# An antibody Fv against a bacterial LacI-family regulator

The target is a bacterial regulatory protein of the LacI family, possibly a single domain of it. Its site spans an N-terminal helix, a central stretch running from helix into strand, and a proline-rich loop near the C-terminus.

Target sequence: MSDWLTLLSQAVSASSRTKVAKELGVSRPSISLLLAGKYPGNTGRMAARIVERYARVVCPHTGKSVAPEHCRRLCGPVPTSSPAALRQWRACQACPNNPNANGKENAPCSPAKSPAP

Starting Fv: VH: QVQLVQSGGEVKKPGASVKVSCKASGYTSTYLAFSWVRQAPGQGLEWMGWIIPYNGLTNYEQKFQGRVTMTTDTSTGTAYMELRSLTSDDTAVYYCARGMPYIVLIGPEGAMDVWGQGTTVTVSS VL: DIQLTQSPDSLAVSLGERATINCKSSQSLYLSIFNRNFLAWYQQKPGQPPKLLIYWASTRASGVPDRFSGSGSGTDFTLTISSLQAEDVAVYYCQQTFNPRLTFGGGTKVDIK

All structures and outcomes here are model predictions, and none has been measured. H: and L: mark the antibody's heavy and light chains, and unprefixed residues belong to the target. Numbering is sequential along each chain and follows no antibody scheme. Each step alters the baseline, the best design so far.

## CDR-H3 and CDR-L3 at the N-terminal helix

Q: What does H:I106F do in CDR-H3?

A: Predicted affinity increases, and the substitution enters the baseline. Isoleucine rests against Q10, A11, A14 and Y54. Phenylalanine keeps Q10, A11 and Y54 but exchanges A14 for L7. The larger, flat ring probably fills the space between these helices more fully.

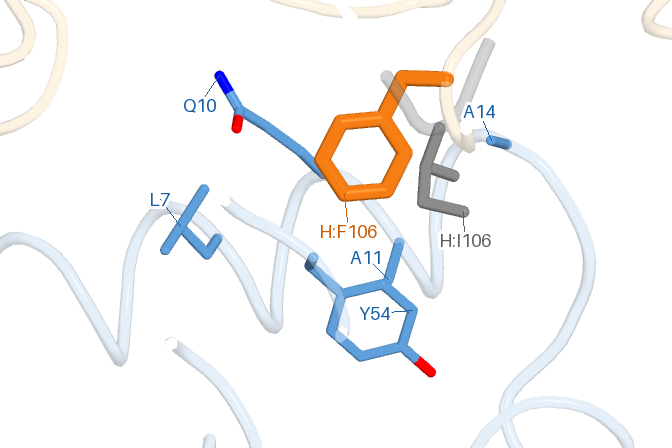
H:I106F beside L7, Q10, A11, A14 and Y54, with the old side chain gray, the new one orange and target residues blue. In every panel, a dashed line is a polar contact in that particular model; only those that persist from model to model count as bonds in the text.

Q: How does L:F98M fare in CDR-L3?

A: It is predicted to bind worse and is dropped. Phenylalanine lies against T6 while its backbone hydrogen-bonds to Q10. The variant cannot be placed reliably, so its contacts are unknown. Flexible methionine may support this part of the loop less well than a rigid ring.

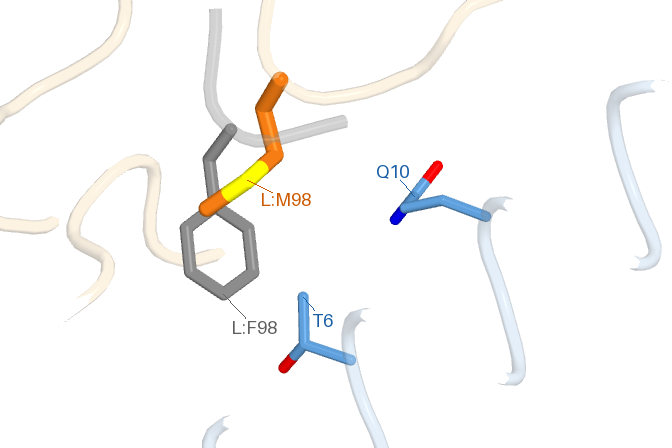
L:F98M with T6 and Q10.

Q: What follows from combining H:F106P with L:N99T?

A: Predicted affinity is far lower, and neither is kept. The pair replaces the ring that meets L7, Q10, A11 and Y54, along with a CDR-L3 asparagine that hydrogen-bonds to S13. No dependable binding geometry emerges. Proline has little reach and constrains the backbone, but this step alone cannot divide the blame.

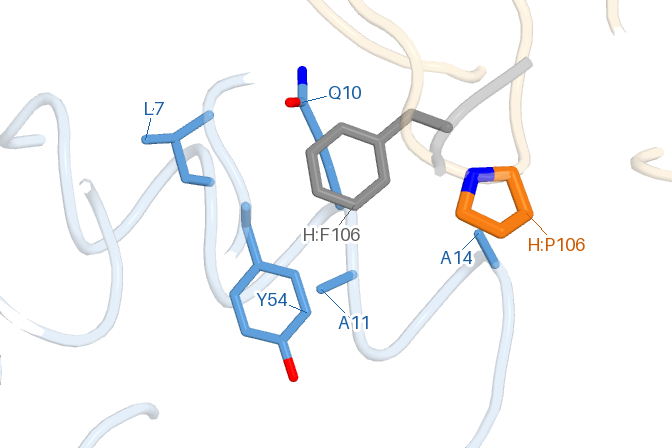
H:F106P with L7, Q10, A11, A14 and Y54.

## CDR-L1 and the heavy-chain flank

Q: What is the effect of L:L31I in CDR-L1?

A: Predicted affinity is about the same, so leucine stays. Leucine sits against T6, whereas its isomer only grazes Q10. Contacts of H:F106 with L7 and L:R36 with P99 also disappear. These particular contacts seem to matter little, and similar size and hydrophobicity may be enough.

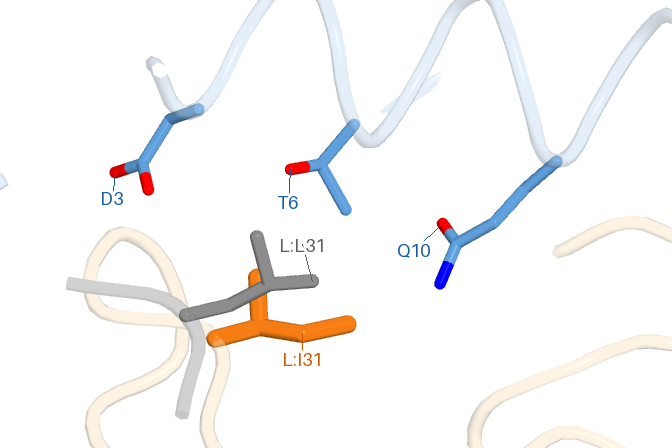
L:L31I with D3, T6 and Q10.

Q: How does H:N59T in CDR-H2 compare with the baseline?

A: It is inferior by the score and is set aside. Asparagine hydrogen-bonds to the backbone of S13, and the threonine variant's position is uncertain. Threonine is also polar, but its hydroxyl lies closer to the main chain and may fall short of that partner.

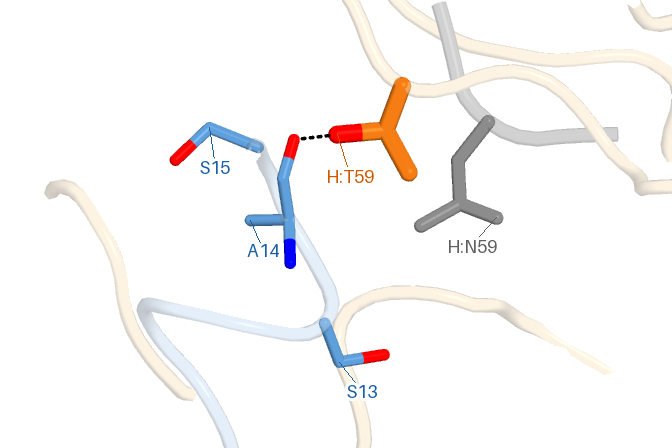
H:N59T with S13, A14 and S15.

Q: What happens with H:Y31K in CDR-H1?

A: Predicted affinity is higher, and lysine is carried forward. Neither residue touches the target consistently, and the contacts of H:F106 with L7 and L:R36 with P99 are lost. The contacts do not explain this gain.

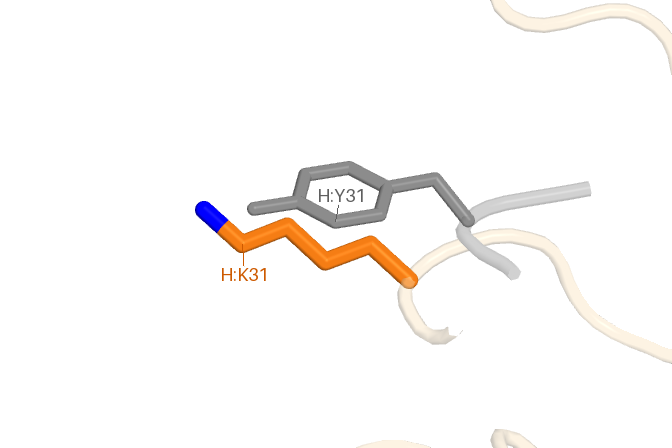
H:Y31K, with no target residue near enough to draw.

Q: What do L:I33S and L:F34Y do together in CDR-L1?

A: Predicted affinity decreases sharply, and the baseline stands. L:I33 nestles against D3, V51 and A55, with backbone hydrogen bonds to D3 and R72. L:F34 covers A55, V57 and P68. The variant has no trustworthy placement. Both substitutions bring hydroxyls to a largely nonpolar patch, where burying them is probably costly, and serine also removes bulk. Their separate effects are unknown.

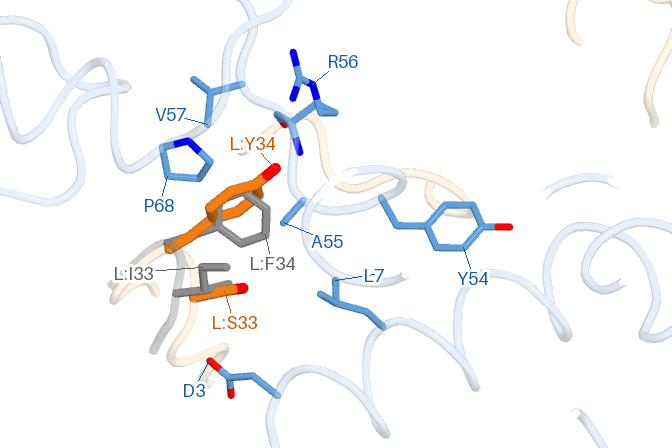
L:I33S and L:F34Y, laid onto the earlier design's pose, with D3, L7, Y54, A55, R56, V57 and P68.

## Light-chain loops along the site

Q: What does L:N99T do alone?

A: Predicted affinity is essentially unchanged, and asparagine is retained. The hydrogen bond to S13 goes, and threonine finds no lasting contact, so that bond appears dispensable. This points to H:F106P as the likelier cause of the earlier pair's large loss, although the baseline has since changed.

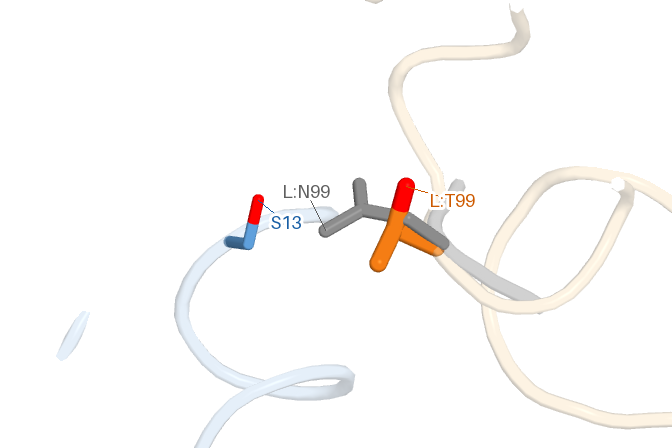
L:N99T with S13.

Q: How does L:L31H fare?

A: The variant is predicted to bind far worse and is discarded. Leucine lies against T6, while the histidine variant cannot be positioned with confidence. Since isoleucine is tolerated even without that contact, the likely difficulty is fitting a rigid, polar ring where an aliphatic side chain sits comfortably.

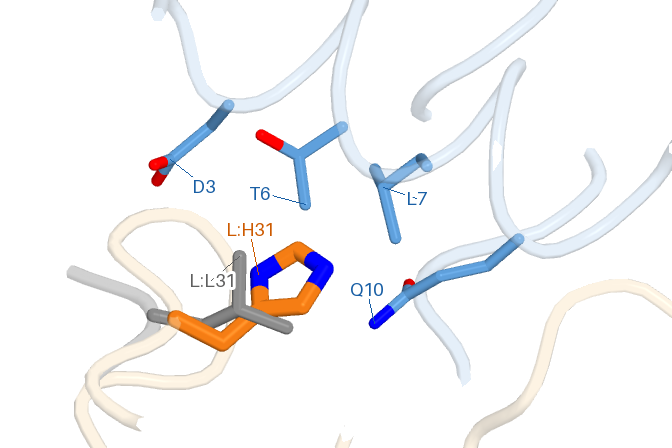
L:L31H, laid onto the earlier design's pose, with D3, T6, L7 and Q10.

Q: What results from L:R36F in CDR-L1?

A: Predicted affinity decreases, so arginine remains. It hydrogen-bonds to the backbone of P96 and N98, whereas phenylalanine merely leans on P99. Neighboring L:N35 also loses its bond to the P99 backbone. The loop's exposed carbonyls appear to favor a long hydrogen-bond donor over a nonpolar ring.

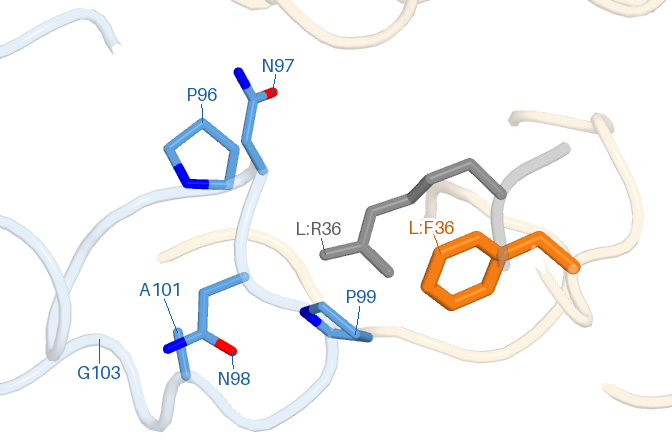
L:R36F with P96, N97, N98, P99, A101 and G103.

## Contacts around the helices

Q: What comes of H:L105K in CDR-H3?

A: Predicted affinity holds about level, and the substitution is not adopted. Leucine only brushes Y54, and lysine brushes Y54 and R56. H:Y102 gains contact with N97, without evident benefit. Such light contact suggests an edge position where a charge can remain in water.

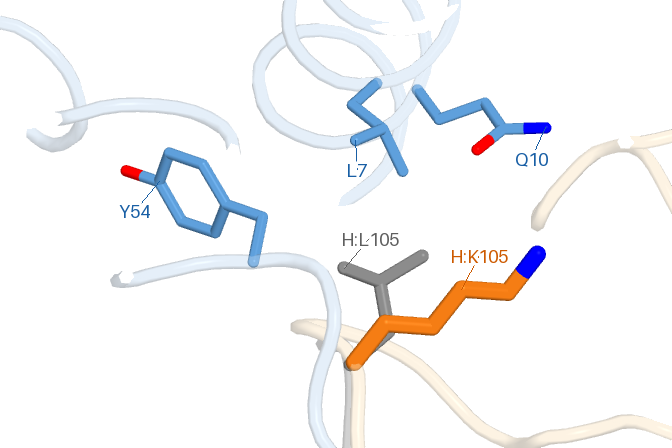
H:L105K with L7, Q10 and Y54.

Q: What is the outcome of L:S32G in CDR-L1 with L:P100L in CDR-L3?

A: The pair is far inferior by the score and is left behind. Glycine keeps serine's backbone hydrogen bond to D3 but loses the side-chain bond to D3 and the backbone bond to R72. Leucine meets Q10, S13 and A14, just as proline does. Elsewhere H:V104 gains V57, but H:W50 leaves A14 and H:N59 loses its bond to the S13 backbone.

Both substitutions allow more backbone freedom, and leucine's bulk may push the helix away from CDR-H2. Neither is tested alone, so either could be responsible.

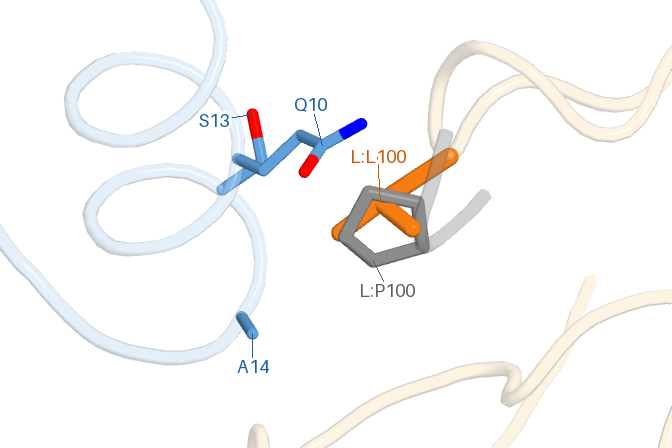
L:P100L with Q10, S13 and A14.

## The proline-rich loop and the heavy-chain edge

Q: What do L:Y55W in the framework and L:T59Y in CDR-L2 do together?

A: The pair is superior by the score, and both join the baseline. The old residues scarcely reach P96. Tryptophan now rests on it, and the new tyrosine contacts P96 and G103. Aromatic faces pair well with proline rings, which plausibly explains the gain, though neither substitution can be credited individually.

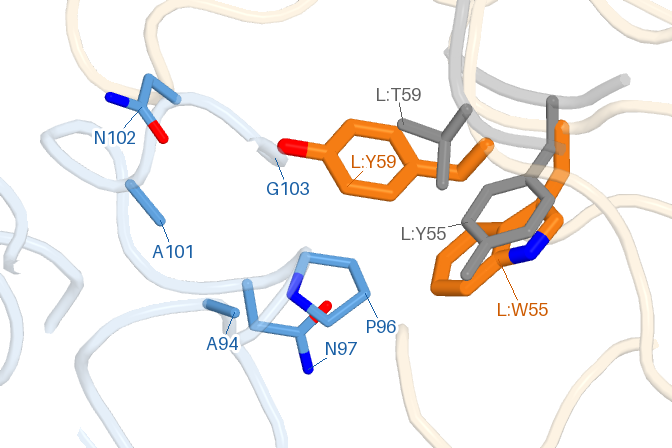
L:Y55W and L:T59Y with A94, P96, N97, A101, N102 and G103.

Q: How does H:I103L in CDR-H3 with L:W56D in CDR-L2 compare?

A: Predicted affinity is much lower, and neither is retained. H:I103 grazes N97, while leucine settles against Y54. L:W56 covers P96 and N97, but aspartate makes no consistent contact, and L:R36 loses a hydrogen bond to the A101 backbone. Replacing a broad ring with a small charged group is the more plausible cause, but the two effects are not separated.

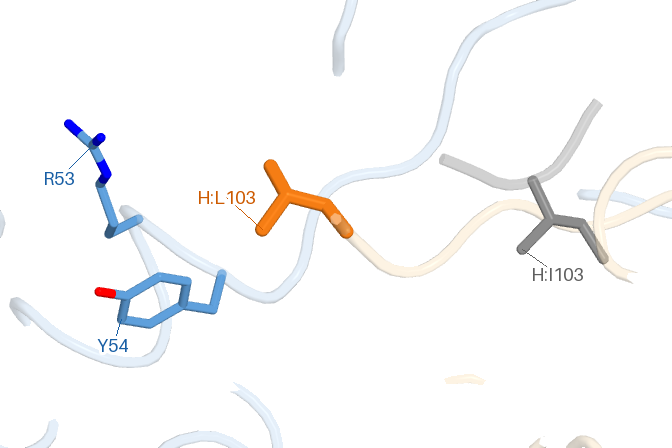
H:I103L with R53 and Y54, the old binder laid onto the new pose.

Q: What happens with H:T58V in CDR-H2 and H:L105I in CDR-H3?

A: Predicted affinity is about equal, so the baseline is kept. Threonine and its similarly shaped replacement both just skim A14. In this baseline H:L105 lies against A55 and R56, while isoleucine only brushes Y54 and R56. Together with the lysine result, this suggests that H:105 tolerates varied side chains.

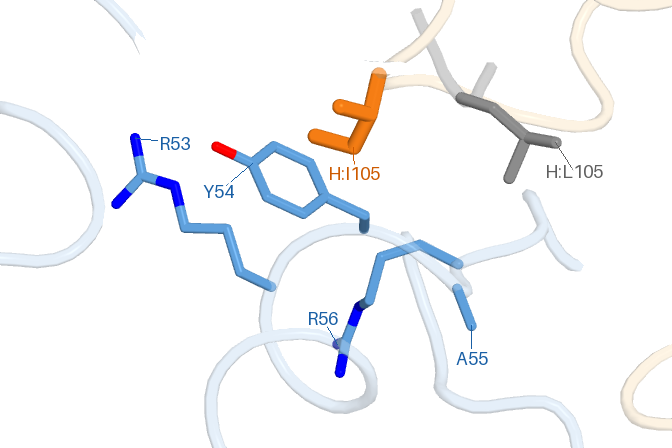
H:L105I with R53, Y54, A55 and R56.

## The resulting design

The best design carries H:I106F, H:Y31K, L:Y55W and L:T59Y. It is predicted to bind far better than the starting Fv, with moderate confidence in the modelled interface.

Final Fv: VH: QVQLVQSGGEVKKPGASVKVSCKASGYTSTKLAFSWVRQAPGQGLEWMGWIIPYNGLTNYEQKFQGRVTMTTDTSTGTAYMELRSLTSDDTAVYYCARGMPYIVLFGPEGAMDVWGQGTTVTVSS VL: DIQLTQSPDSLAVSLGERATINCKSSQSLYLSIFNRNFLAWYQQKPGQPPKLLIWWASYRASGVPDRFSGSGSGTDFTLTISSLQAEDVAVYYCQQTFNPRLTFGGGTKVDIK

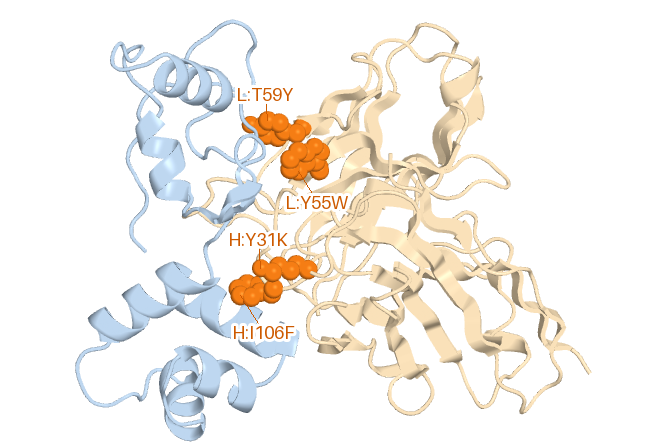
The whole final complex, with the target pale blue, the binder pale orange and side chains that differ from the start as orange spheres.

## What this target wants

Along the N-terminal helix, the predictions favor phenylalanine at H:106 and L:98, an aliphatic residue at L:31, and asparagine at H:59 to reach the S13 backbone. Results from paired substitutions also support keeping L:S32 at D3, L:P100 against the helix, and hydrophobic L:I33 and L:F34 on the patch around A55.

At the proline-rich loop, they favor aromatics at L:55, L:56 and L:59 around P96, again judged from pairs, with arginine at L:36 bonding to the backbone. Lysine at H:31 is favored for unclear reasons, while H:58, H:105 and L:99 appear tolerant of the substitutions tried. H:Y102 and H:V104 contact V58 but remain untested.

The predictions argue against trading interface rings for smaller or more flexible side chains, placing polar groups on nonpolar patches, and removing the H:N59 or L:R36 hydrogen bonds to the target's backbone.